Designing a minibinder against elongation factor 1-beta

Our target is elongation factor 1-beta from Candidatus Bathyarchaeota, possibly just one domain of the protein. The site we are looking at spans strands, loops and a little helix, and mixes acidic and polar groups with hydrophobic side chains.

The target sequence is: MGSVIIAYKIFPTDININFDDLKKKIEKSLPKSASIHGYGEEPIAYGLKALIAHIKFPENETGILDELEKELEGISEISQVQTIMVRRIIR

We begin with this 91-residue binder: MTLEELKRAFIDLIERFQSDDPEVMEGLDKFKAGVGLKTQKDTVFAMIGIVRLAAEKAKGFPGKKEEEWRRAHKRFMRKLNSFIEEQKALQ

Structure prediction before any mutation:
Amino acid sequence: MGSVIIAYKIFPTDININFDDLKKKIEKSLPKSASIHGYGEEPIAYGLKALIAHIKFPENETGILDELEKELEGISEISQVQTIMVRRIIR
Amino acid sequence: MTLEELKRAFIDLIERFQSDDPEVMEGLDKFKAGVGLKTQKDTVFAMIGIVRLAAEKAKGFPGKKEEEWRRAHKRFMRKLNSFIEEQKALQ
Repeated sequence: MGSVIIAYKIFPTDININFDDLKKKIEKSLPKSASIHGYGEEPIAYGLKALIAHIKFPENETGILDELEKELEGISEISQVQTIMVRRIIR
Repeated sequence: MTLEELKRAFIDLIERFQSDDPEVMEGLDKFKAGVGLKTQKDTVFAMIGIVRLAAEKAKGFPGKKEEEWRRAHKRFMRKLNSFIEEQKALQ
């Protein structure tokens, strides 16, 4: 059974948002079948940074993608979420 | 979106929520007068700084007003991020 990895670019509401705290909130909001594959950071401008979250879930559950994005956007410290990559992996 | 459209959204946000806070409104008045705003970069930094001050003041809002602020604040930050991305695409 293969997996899907989605890379999200996550825009915080403020430059003072602690990314370690934000990661914890993201992890609590994930569906049970989803897990964190990895994190990165990307500068935006003006001292603002985006968090890059790579989220992995089984390929038979791709129907939850809209719900996942909406749950992430519901986090108070997140202003916007962009999907930047979707890829399938076989393991 | 244009810088002028972003500035109008910024002014509307601050006036809607912070019209009775003298510190925030002093900052907005200087912003409207163009004090120290020689470049687009100066203007964007000024908006970010005033919005951060407004967000700090908003922690004291009663629950319904705080919720309205949070939604409006996120909407403004999405506009700001879109403006930044459009500027990068022109370069």

Binder helix 3 gathers K41, V44, F45 and I48 around target Y46, while its R52 forms a salt bridge with target D14. Helix 4 runs across the site, from K74 beside target S76 to K88 beside target I44. Each round compares one mutation with the incumbent, the best design so far. All the structures and outcomes are computed, with no affinity measurement behind them.

Round 1 tries R52H, which is inferior by the score. The arginine lies against target D14 and N16 and pairs with the aspartate's charge. Histidine is shorter and mostly neutral, so it probably cannot keep that pairing, although the variant has no reliable model to confirm this.

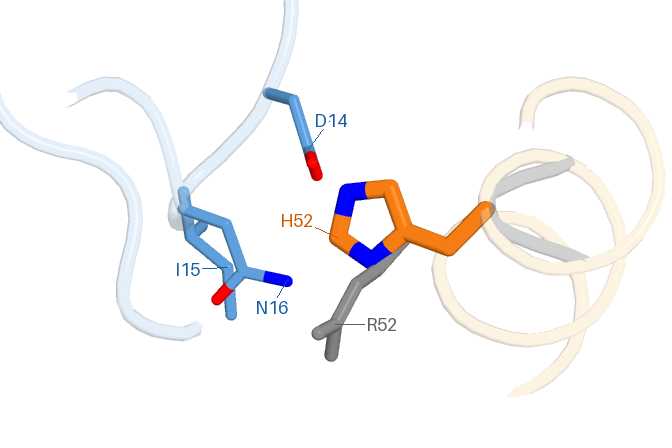
R52H overlaid on the earlier pose, with the old side chain gray, the new one orange, and target D14, I15 and N16 blue. Here and below, any dashes link polar atoms that lie close in one sampled model; the description keeps to bonds found in a majority of the models.

In round 2, K74L proves far inferior. The lysine hydrogen-bonds to the backbone of target E73, I75 and I78, and rests against S76 and S79. The variant's placement is uncertain, but a leucine side chain has no donor to offer backbone carbonyls, which is a likely cause.

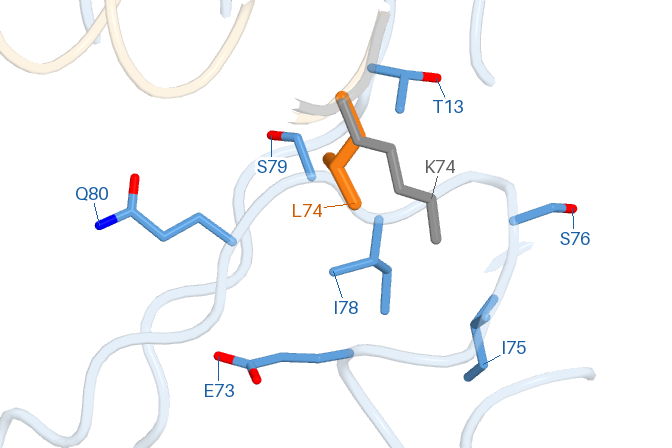
K74L overlaid on the earlier pose, near target E73, I75, S76, I78 and S79.

R52E, in round 3, is far inferior by the score. We get no dependable geometry here. Putting a negative charge where arginine pairs with target D14 would be expected to turn attraction into repulsion.

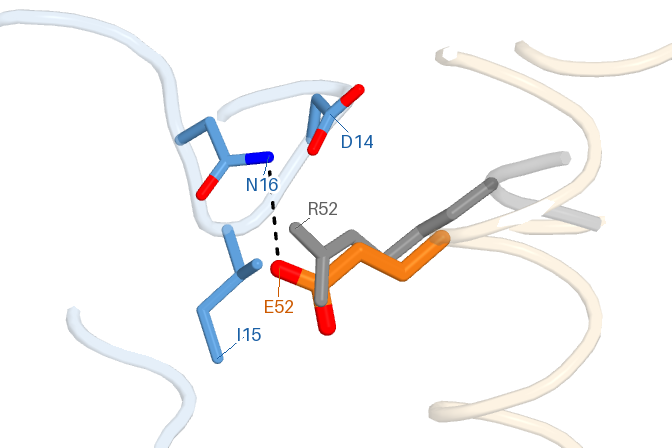
R52E beside target D14, I15 and N16.

Round 4 brings R52L, and it too is far inferior. Again the complex cannot be placed with confidence. Leucine brings no repelling charge, so simply losing arginine's reach and polarity near target D14 and N16 seems costly enough.

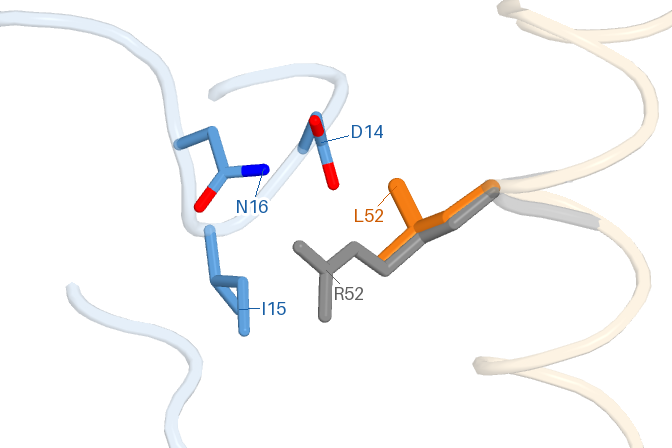
R52L laid onto the earlier pose, with target D14, I15 and N16.

With F45M in round 5, the design is far superior by the score and becomes the incumbent. Both side chains sit against target Y46, and the new contacts appear on helix 4. Binder H73 hydrogen-bonds to the backbone of target T13, binder N81 bonds to target Q80, and binder K74 settles against target I78. Perhaps flexible methionine fits the tyrosine more easily than a rigid ring does, letting the whole binder seat better.

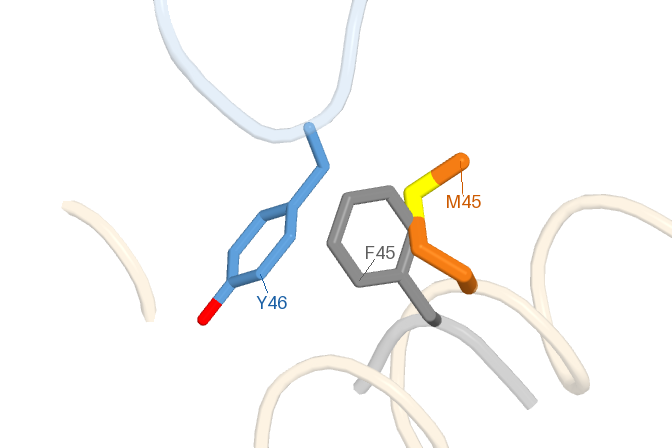
F45M next to target Y46.

Round 6 adds N81T to that design, with a far inferior result. Threonine keeps asparagine's contact with target F11 and its hydrogen bond to Q80, and binder E85 even gains a salt bridge to target K9. Further along the helix, however, binder H73 loses its bond to target T13, and binder R70 and K74 leave target S76. The branched side chain may shift how the helix lies.

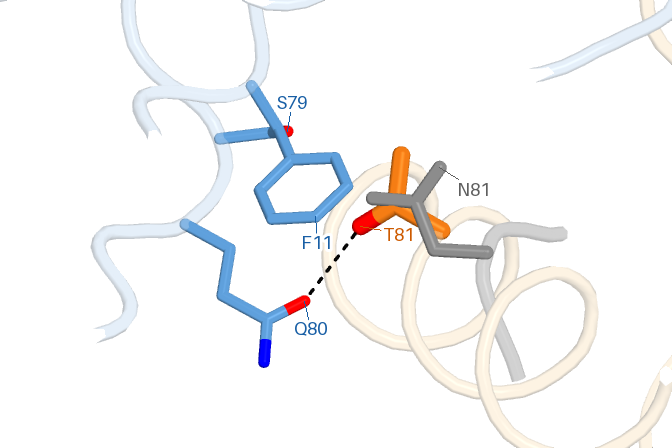
N81T with target F11, S79 and Q80.

In round 7 the score puts M45W far below the incumbent. Methionine leans on target Y46, whereas the tryptophan variant yields no trustworthy arrangement. With phenylalanine also trailing methionine, this position appears to suit a slim, adaptable chain more than a ring.

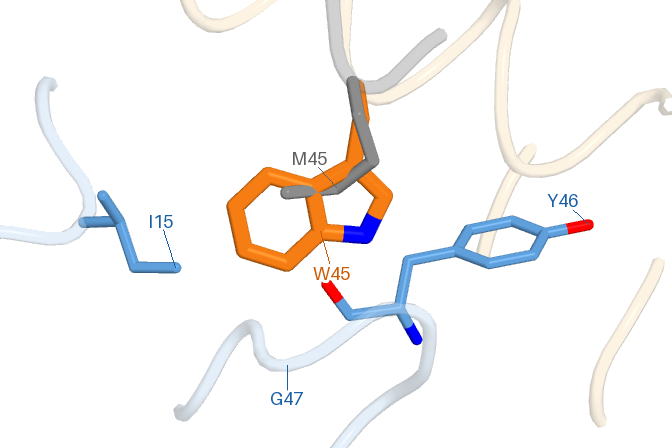
M45W near target I15, Y46 and G47.

Round 8 tests R52Y, and it is inferior. In this incumbent, arginine touches target D14 and I15, while tyrosine touches D14 and N16. The ring still covers part of the loop, but presumably complements an acidic neighbor less well than a positive charge does.

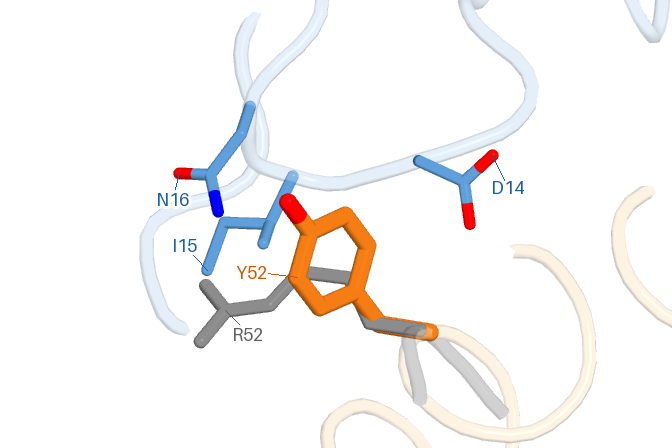
R52Y alongside target D14, I15 and N16.

R78K, the mutation of round 9, is far inferior by the score. Arginine hydrogen-bonds to the backbone of target S79 and lies against Q80. Lysine touches both without making that bond, and the bond from binder N81 to target Q80 also disappears. Charge alone seems insufficient here, and arginine's longer reach and broad head may be what count.

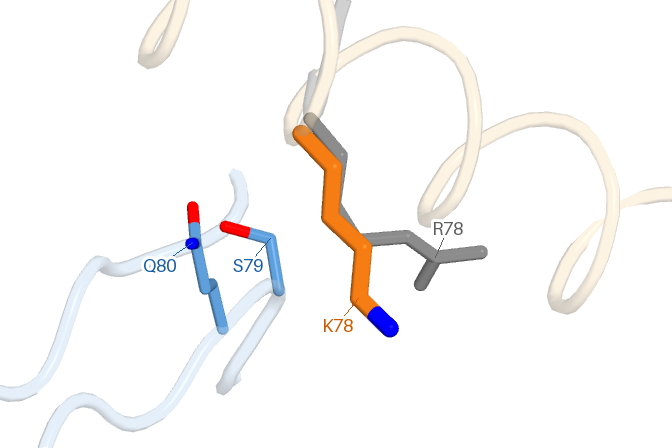
R78K with target S79 and Q80.

For round 10 we have R52N, which comes out far inferior. Arginine reaches target D14 and I15, but the model is too uncertain to say where asparagine goes. Being polar is apparently no substitute when the side chain is short and neutral.

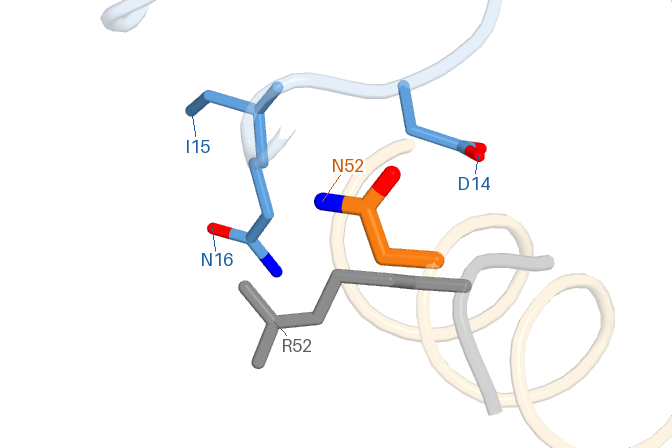
R52N near target D14, I15 and N16.

Round 11, K74F, is far inferior as well, and gives no credible bound structure. Like leucine, phenylalanine cannot replace lysine's hydrogen bonds to the backbone of target E73, I75 and I78. Together, these hydrophobic substitutions suggest that this niche needs the charged amino group.

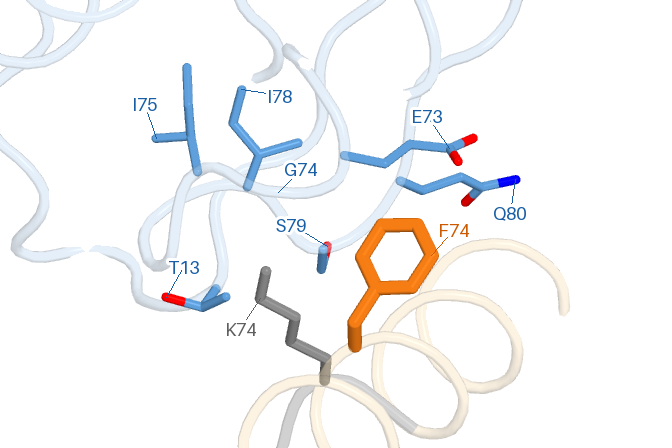
K74F among target E73, G74, I75, I78 and S79.

In round 12, H73N leaves the design far inferior by the score. Asparagine preserves the hydrogen bond to the backbone of target T13 but loses histidine's packing against that residue. Binder R52 also parts from target D14, and binder N81 loses its bond to target Q80. The ring may therefore contribute shape as well as a bonding group.

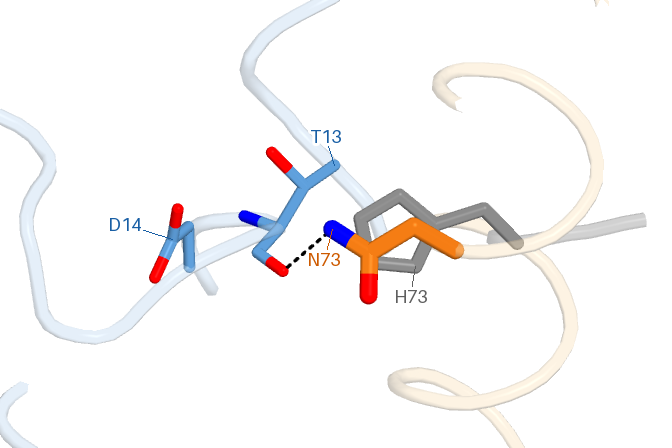
H73N beside target T13 and D14.

Round 13 makes M77G, and the outcome is far inferior. Methionine fills space against target T13 and L48, while glycine only grazes S79. Binder R52 loses touch with target D14 and I15 too. Removing the side chain probably leaves a gap, and glycine may also loosen the helix.

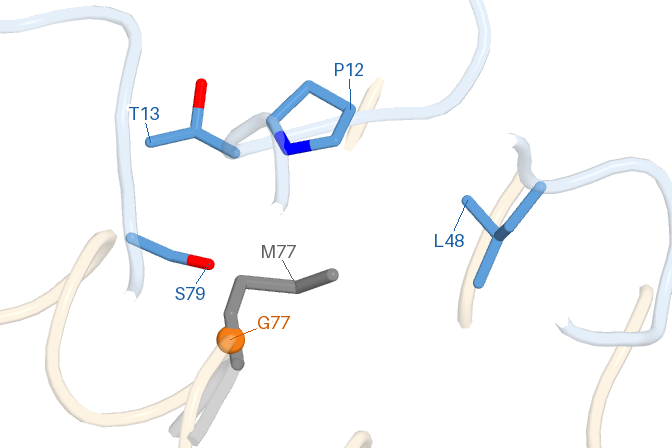
M77G with target P12, T13, L48 and S79.

R52W follows in round 14 and is inferior by the score. Tryptophan contacts target D14 and N16, where arginine contacts D14 and I15. Binder H73 gains a hydrogen bond to target D14, while binder M77 loses target L48. Notice that histidine, tyrosine and tryptophan cost less against their incumbents than glutamate, leucine and asparagine do. A flat ring may partly imitate arginine's planar head.

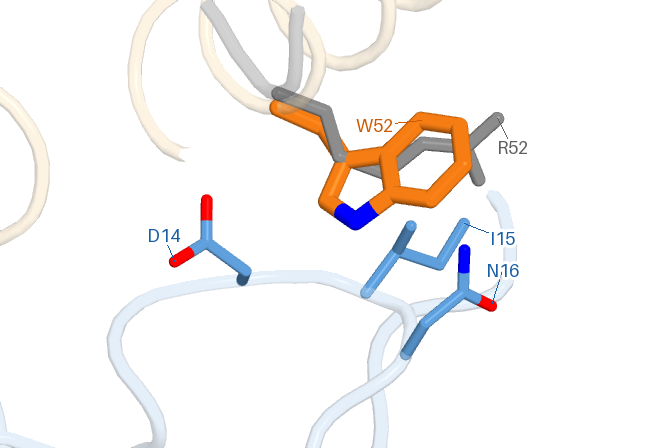
R52W next to target D14, I15 and N16.

In round 15, L80K is far inferior. Leucine only brushes target L48, and lysine only brushes P12, so the direct contacts explain little. Polar contacts form elsewhere, including a salt bridge from binder R78 to target E73, but binder H73 loses its bond to target T13. A charge may be unwelcome in this rather hydrophobic spot.

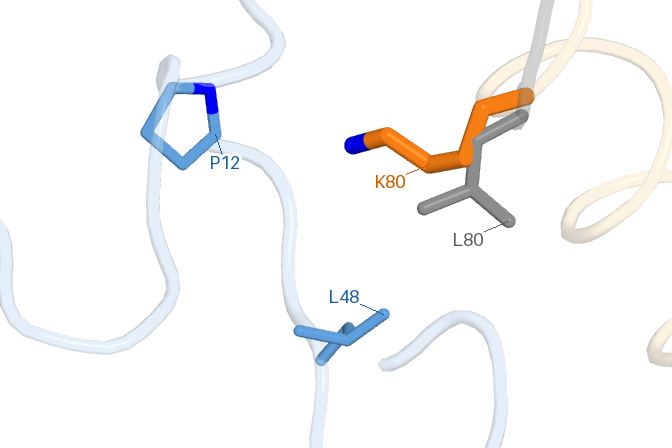
L80K near target P12 and L48.

Round 16 introduces K41Y, far inferior by the score. Either residue lies against target Y46. Helix 3 gains contacts with target I15 and L48, yet binder R52 leaves target D14, binder R70 leaves target S76, and binder H73 loses its bond to target T13. The bulkier ring possibly nudges the binder into a less favorable position.

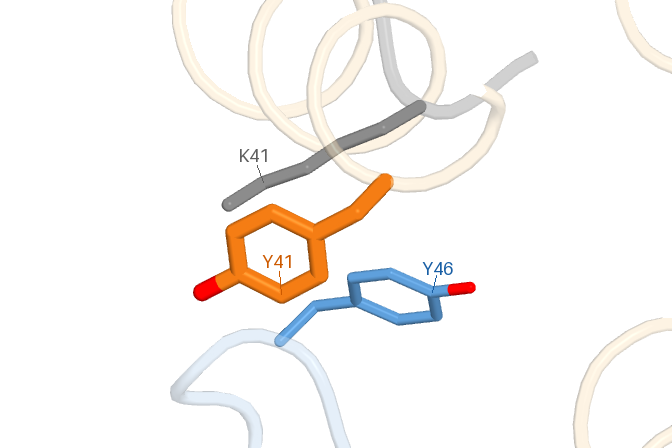
K41Y beside target Y46.

Round 17 tries I84A, which is superior by the score and is carried forward with F45M. Isoleucine touches target I44, A45 and Y46, and alanine keeps only Y46. In exchange, binder Q40 hydrogen-bonds to that tyrosine, binder L80 meets target L48, and binder K74 meets target T13. A smaller side chain may let its neighbors approach. Some contacts go, including the bond from binder H73 to target T13, so losing that bond need not by itself explain the earlier setbacks.

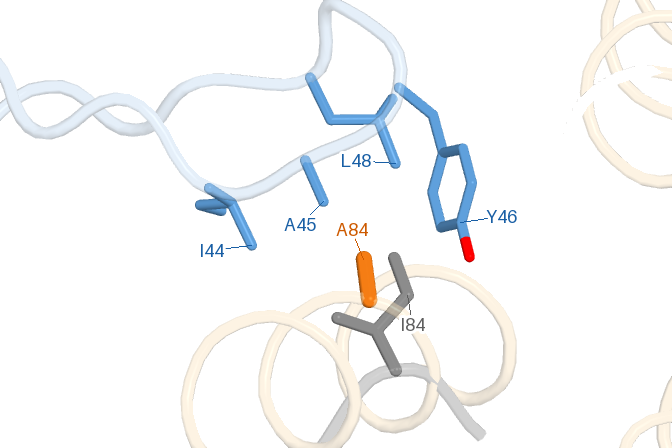
I84A with target I44, A45, Y46 and L48.

In round 18, I48L is superior and becomes the incumbent. The binder's isoleucine rests against target L48, while the new leucine makes only glancing contact with target D14 and I15. Elsewhere, binder M77 gains contact with target S79, and binder N81 hydrogen-bonds to target Q80. The local contacts do not explain the gain, though leucine's different branching and greater preference for helices could help.

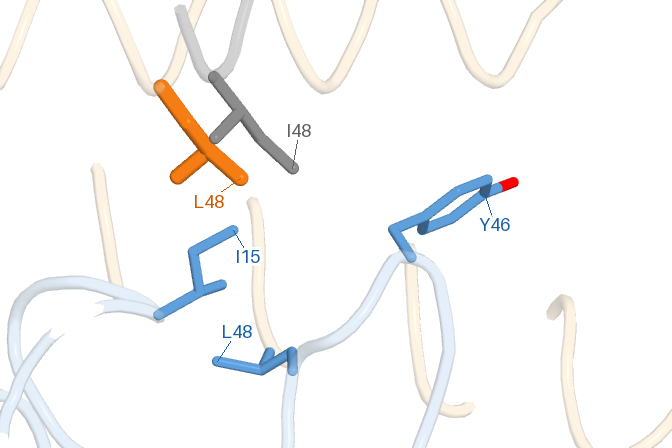
Binder I48L near target I15, Y46 and L48.

The best design overall is therefore F45M+I48L+I84A, far superior to the start by the score and with a confidently predicted interface.

Its sequence is: MTLEELKRAFIDLIERFQSDDPEVMEGLDKFKAGVGLKTQKDTVMAMLGIVRLAAEKAKGFPGKKEEEWRRAHKRFMRKLNSFAEEQKALQ

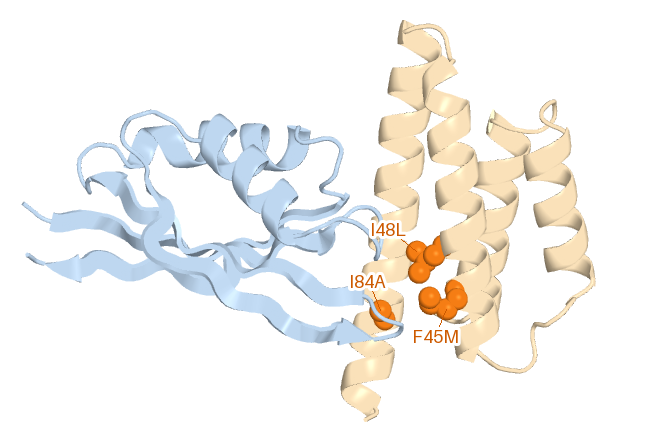
The whole final complex, with the target pale blue, the binder pale orange, and the side chains of F45M+I48L+I84A as orange spheres.

So what does this target want from a binder? The predictions favor enclosing target Y46 without crowding it. In the final model, binder K41, V44, M45, F83, A84 and Q87 surround the ring, and Q40 hydrogen-bonds to it. Among the residues tried, the preferences are flexible methionine at binder position 45, small alanine at 84 and leucine nearby at 48.

Around that center, the predictions favor particular polar side chains. Arginine at binder position 52 pairs with target D14 and outranks every replacement tried. Lysine at 74 donates hydrogen bonds to the target backbone, and asparagine at 81 lies on target F11 while bonding to S79 and Q80. Histidine at 73, methionine at 77, arginine at 78 and leucine at 80 are each preferred to the one alternative tested. Binder E85 and K88 add modelled salt bridges to target K9 and E42, though no round tests them.

The predictions argue against aromatic bulk at binder positions 41 and 45, giving up the positive charge at 52, hydrophobic residues at 74, glycine at 77 and lysine at 80. They also discourage assuming that a similar residue will serve at 73, 78 or 81, where keeping the charge or a hydrogen bond is not enough to keep the predicted fit.